A nanobody against the antitoxin HigA

The starting design is a nanobody that lies across the helices and neighbouring loops of a bacterial HigA family antitoxin, using its framework as well as its CDR loops. Every structure and effect described here is a prediction, and none rests on a binding measurement.

Target sequence: MVPRTRIPTHPGVILLREFLETVGISPAKLARHLGVPRSKVREIVSGTSAVEADMAWLLAGAFGTSPEFWIRLQNAYDLAVSRQARTDERLTGRV

Starting nanobody: EVQLVESGGGVVQPGGSLRLSCVASRITVSEYNMAWYRQTPGNQRDWLATILTGGDTFYADSVKGRFTVSRDNAKNTVYLQMNSLRPEDTALYYCRDMGDGYWGQGTLVTVSS

The predicted pose of the binder on its target:
């Protein structure tokens, strides 16, 4: 992943727009299907909580992806956010 | 104004191959997570494949091993190589930035004997 000035779309927003909206499933219905609290799904689709390993497995099963798909989308987002913050600070050199 | 143009669709026999192209303007494809989708009449669009900004690729189970997504940054183009095509692959195919609301016109693929 090569970060730029842009931050890739948060994986939760991708889940909402690319998977839930396209099949007509609400976040609440997804939470019921996955057996997780509604708030957990709401925080993810709003982009305020990360897709972590357990959720990545659940989403992979529900949507026919691999769990690595979700984890790598999250990593790309996290790295880009971190790079943006570090652009406001002096980066350290190699050791 | 059009930012993404899909092409390369056509009629092909079962077992055949096609390569779809997605030429972008006004965006740089390497800066986005680019994905291919397909849609049959009366159904929602299905995600097929994604190429991340870093070049990693991911596929839906239904196409894994048969389809390959790639990118040529010099031509600002994303490709979908489709091999071992089946009648159920007949659909309108779209390319877009994941999470964006933009959809192109698509390119039609028909797999029939």

Numbering is sequential along each chain, without an antibody scheme. The nanobody's W47, T50, L52, F58 and M98 cover a largely hydrophobic target patch that includes I14, F19, F69 and L73. Its Y37 and R96 engage the target's E18, while its D56 pairs with the target's R72 and its Y32 rests on the target's R6. Each variant of the nanobody is compared with the parent sequence, meaning the best design so far.

D100→R, in CDR3, is predicted to be strongly deleterious. The aspartate only grazes the target's E18, yet with arginine no reliable complex is modelled. A positive charge may be unwelcome near the target's R6 and R17.

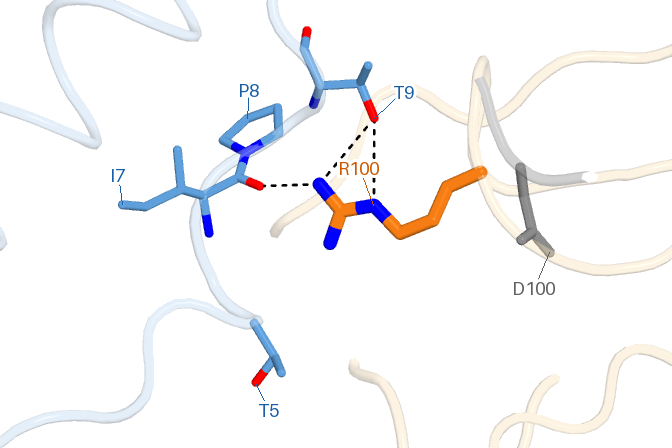
D100→R beside the target's T5, I7, P8 and T9, with the old side chain gray, the new one orange and target residues blue. These views use one predicted model apiece and draw its polar contacts as dashes; the discussion ignores those that don't recur across predictions.

D97→H, also in CDR3, is predicted to be neutral. Either side chain just brushes the target's E18. The nanobody's W103 gains contact with the target's T22, to no evident advantage, and the parent sequence stays.

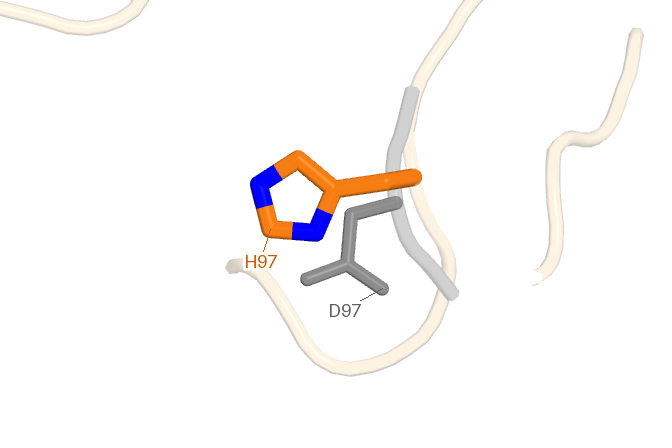
D97→H, with no target residue near enough to be drawn.

T53→P, in CDR2, is expected to give a stronger binder. Threonine has no consistent contact, and proline only skims the target's A76, which hardly explains the gain. Proline may help by restricting the loop's shape. This variant becomes the parent sequence.

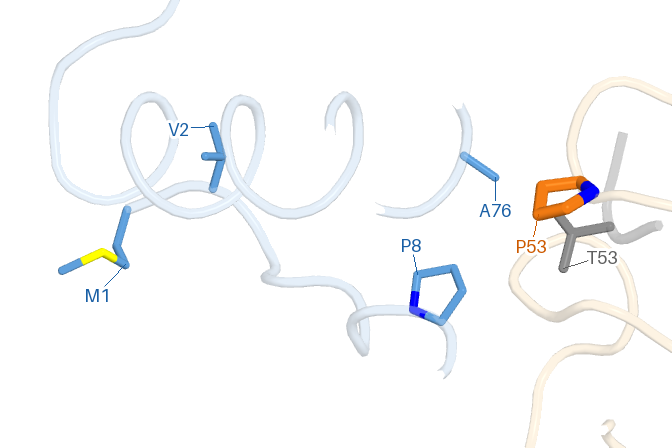
T53→P with the target's M1, V2, P8 and A76.

Together, D97→E and G99→R in CDR3 are predicted to be highly deleterious. In this parent, D97 forms a salt bridge with the target's R6, and the G99 backbone hydrogen-bonds to the target's R17 and E18. The variant has no dependable placement, and either change could be responsible.

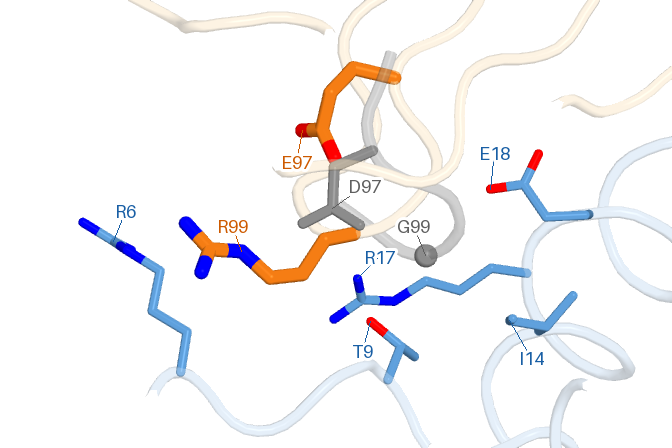
D97→E and G99→R near the target's R6, T9, I14, R17 and E18.

With G99→L alone, we expect a much weaker binder. Again no convincing complex emerges. A branched, nonpolar side chain probably suits this polar spot poorly, where glycine brings the backbone up to the target's R17 and E18.

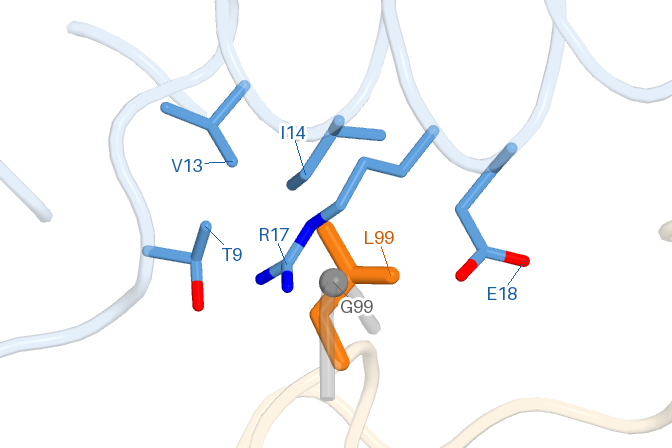
G99→L among the target's T9, V13, I14, R17 and E18.

F58→V, in CDR2, is predicted to be deleterious. The phenylalanine ring lies against the target's E68, F69 and R72, whereas valine reaches only F69. The smaller side chain seems to leave useful surface uncovered.

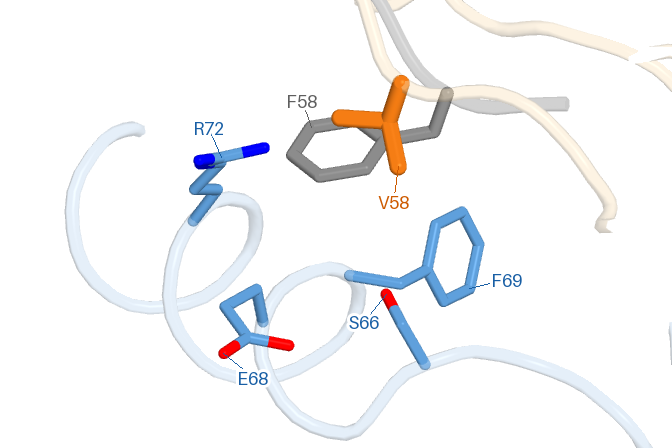
F58→V facing the target's S66, E68, F69 and R72.

N33→Y, in CDR1, is predicted to be beneficial. Asparagine touches only the target's L73, but tyrosine extends to P8 and I14 as well, plausibly burying more hydrophobic surface. The backbone of the nanobody's E31 gains a hydrogen bond to the target's R6, while the links from its D97 and M98 to the target's R6 and T9 disappear. The parent sequence now carries P53 and Y33.

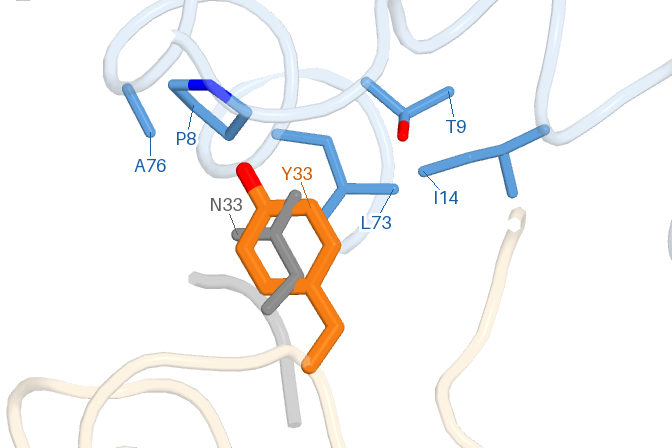
N33→Y with the target's P8, T9, I14, L73 and A76.

The F58→W variant is expected to be a far weaker binder. The fit against the target's E68, F69 and R72 gives way to an uncertain placement. Taken with valine, this suggests a site sized for a single aromatic ring.

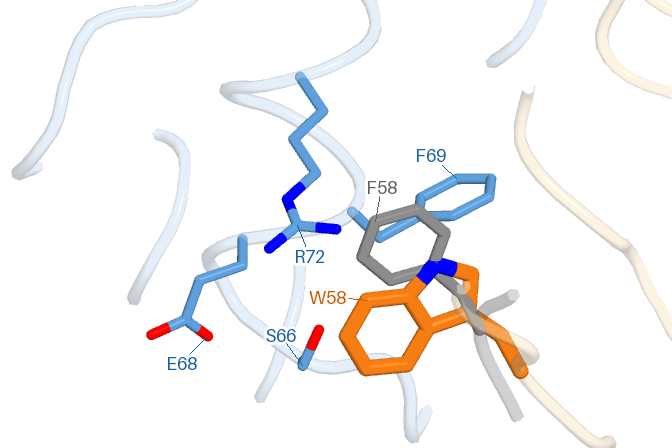
F58→W facing the target's S66, E68, F69 and R72.

Y33→F is predicted to be strongly deleterious. The ring still meets the target's P8, I14 and L73, and adds A76. However, the nanobody's E31 loses its bond to the target's R6, and its M98 loses contact with the target's E18 and L73 while regaining the bond to T9. The hydroxyl has no identified partner, so why it matters is unclear, but it may help position the neighbouring loops.

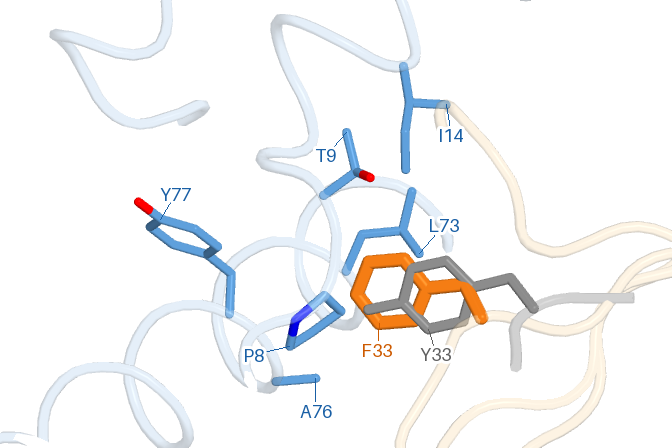
Y33→F near the target's P8, I14, L73, A76 and Y77.

For M98→L, in CDR3, the prediction is a much weaker binder. Leucine keeps methionine's contacts with the target's I14, F69 and L73 but misses E18. Its shorter, branched shape may be unable to span both the hydrophobic patch and that glutamate.

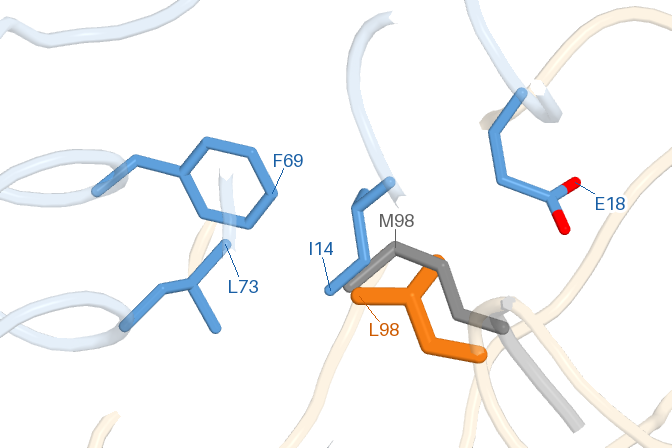
M98→L against the target's I14, E18, F69 and L73.

Y32→D, in CDR1, is predicted to be highly deleterious. Aspartate stays against the target's R6 and even adds a salt bridge. But the nanobody's E31 loses its bond to that arginine, its M98 leaves the target's F69 and L73, and its R96 sits close to the target's like-charged R17. These shifts apparently outweigh the new ion pair.

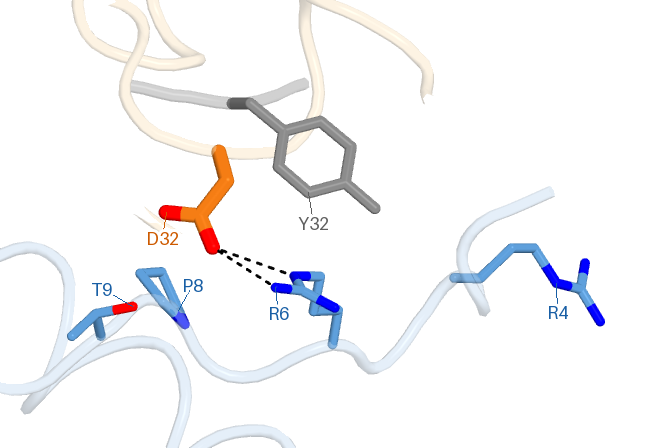
Y32→D with the target's R4, R6, P8 and T9.

Combining Y32→L with T50→V, in CDR2, is expected to give a weaker binder. Leucine makes only glancing contact with the target's R6, while valine touches the target's F69 just as threonine does. That points toward position 32, although the two effects cannot be separated.

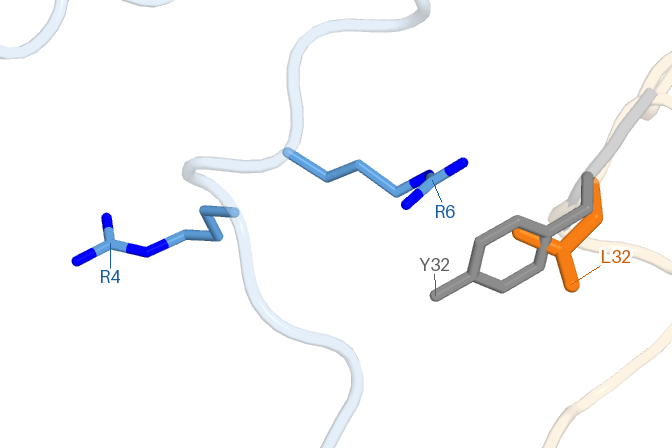
Y32→L beside the target's R4 and R6.

Y32→D paired with G99→E is predicted to be neutral. D32 again bridges to the target's R6. E99 keeps the backbone bond to the target's R17, drops the one to E18, lies against P8 and hydrogen-bonds to both side chain and backbone of T9. Since Y32→D alone fares so poorly, the glutamate appears to compensate, so position 99 can take a suitable polar side chain. Neither change is kept.

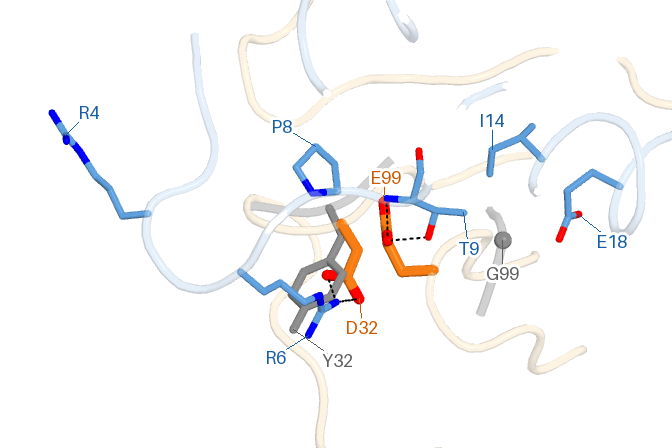
Y32→D and G99→E among the target's R4, R6, P8, T9, I14 and E18.

D56→V in CDR2 with R96→Y in CDR3 is expected to yield a far weaker binder. The pair removes the charges that form salt bridges with the target's R72 and E18, respectively. No reliable complex remains, and we cannot apportion the loss.

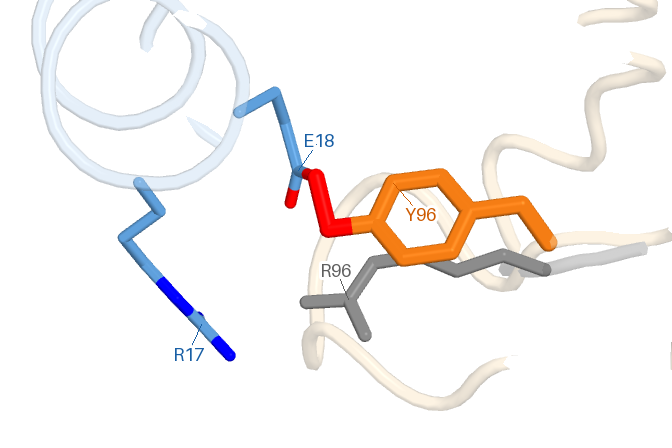
R96→Y next to the target's R17 and E18.

By itself, R96→M is predicted to be strongly deleterious. Methionine lies against the target's E18 but cannot pair with its charge, and the nanobody's Y37 shifts its hydrogen bond from that glutamate's side chain to its backbone. The carboxylate probably needs a positive partner once the nanobody covers it.

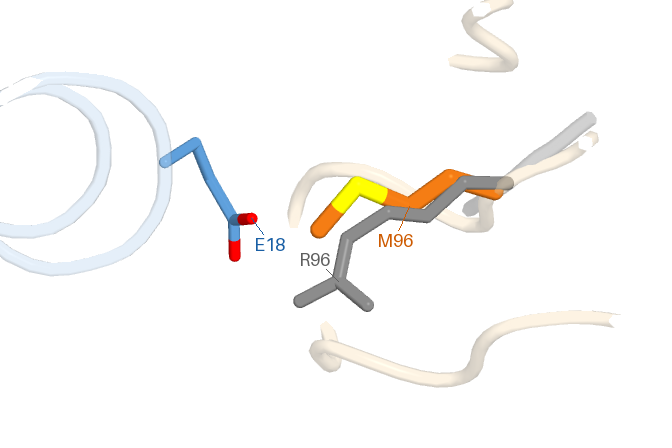
R96→M next to the target's E18.

T50→Y is expected to make a much weaker binder. Threonine fits against the target's F69, but with tyrosine the nanobody finds no well-defined position. There is probably too little room for a ring here.

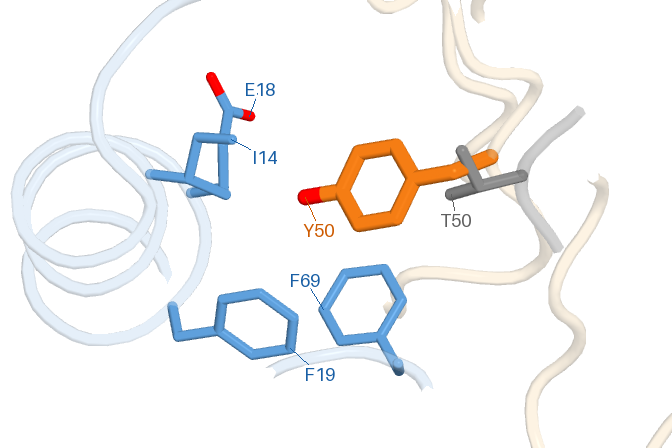
T50→Y with the target's I14, E18, F19 and F69.

The predicted effect of Y59→W, in CDR2, is neutral. Both rings only skim the target's G64, as we might expect at the rim of the interface. The nanobody's M98 loses contact with the target's L73 at no clear cost, and the parent sequence is retained.

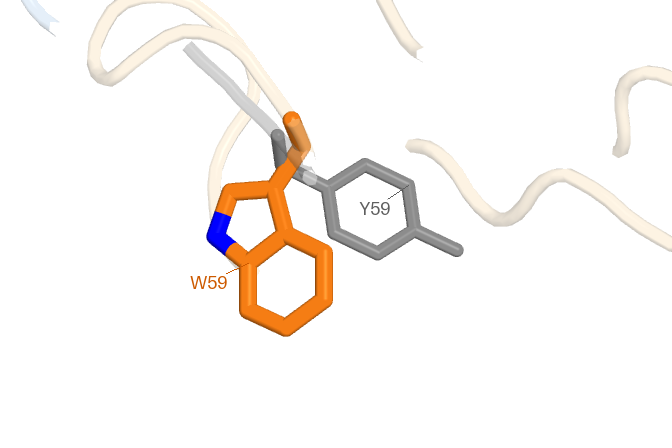
Y59→W, with no target residue within drawing range.

Y32→W is predicted to be deleterious. Tryptophan still rests on the target's R6, but that arginine trades its bond to the nanobody's E31 backbone for a salt bridge with the nanobody's D97. The larger ring may hold it less favourably.

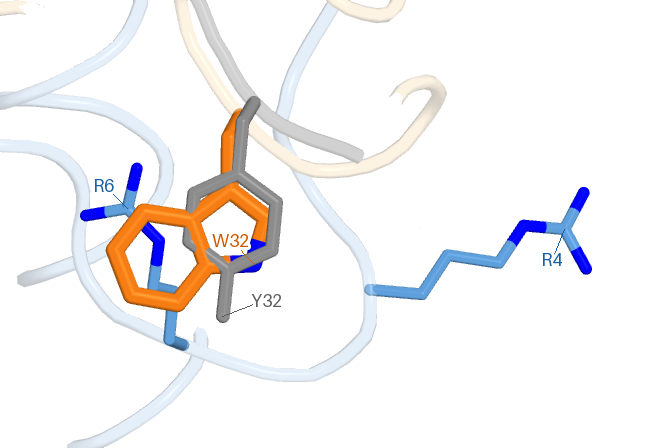
Y32→W beside the target's R4 and R6.

The reversion P53→T, together with M98→W, is expected to give a stronger binder. Neither residue at position 53 now has a consistent contact. Tryptophan keeps methionine's contacts with the target's I14, E18 and F69, exchanges L73 for F19, and hydrogen-bonds to E18, while its backbone bonds to T9. The nanobody's L52 takes over the target's L73, though its T50 leaves the target's F69 and its G99 loses the bond to the target's E18. An indole offers both a broad nonpolar face and a hydrogen-bond donor, which would suit this mixed site, but it is not tested alone. Both changes are kept.

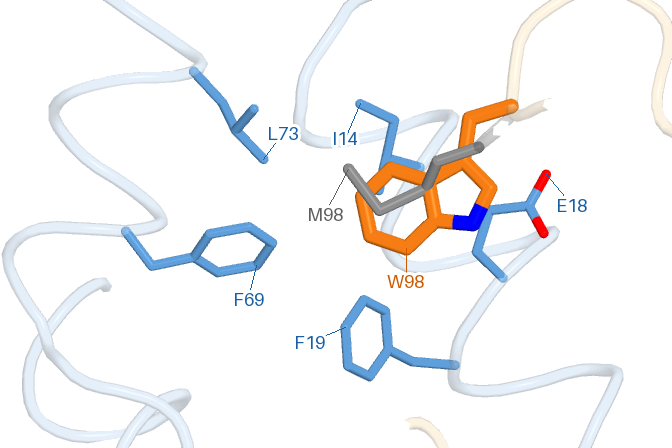
M98→W against the target's I14, E18, F19, F69 and L73.

This variant is the best design overall. It differs from the start only by N33→Y and M98→W, has a confidently modelled interface, and is expected to be a much stronger binder.

Final nanobody: EVQLVESGGGVVQPGGSLRLSCVASRITVSEYYMAWYRQTPGNQRDWLATILTGGDTFYADSVKGRFTVSRDNAKNTVYLQMNSLRPEDTALYYCRDWGDGYWGQGTLVTVSS

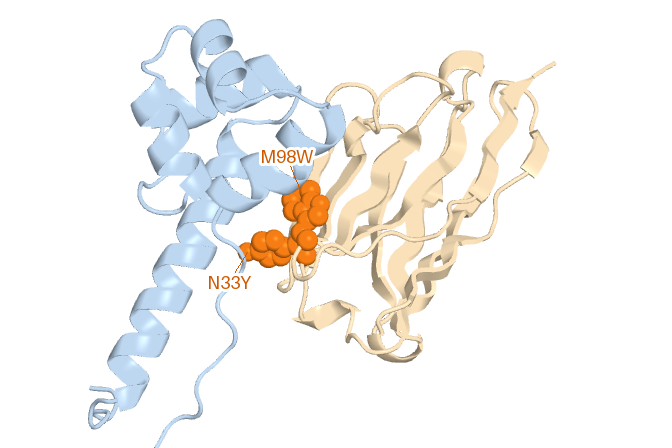
The final complex, with the target pale blue, the nanobody pale orange and the side chains that differ from the start as orange spheres.

So what does HigA want from a binder? The predictions favor covering the target's P8, I14, F19, F69 and L73 with well-fitted aromatic side chains: tyrosine at nanobody position 33, phenylalanine at 58 and, in the best design, tryptophan at 98, alongside the framework's W47. They favor polar partners for the target's E18, above all the nanobody's R96, supported by its Y37. At the edges, the best design keeps tyrosine at 32 against the target's R6 and aspartate at 56 against the target's R72, although that aspartate is never changed on its own.

The predictions also favor a small residue at nanobody position 50 and glycine at 99, with glutamate a possible alternative at the latter. They argue against arginine at 100, leucine at 98 or 99, a larger or smaller side chain at 58, and removing the hydroxyl at 33. A new salt bridge or a conservative substitution is worth judging by what it does to the contacts around it.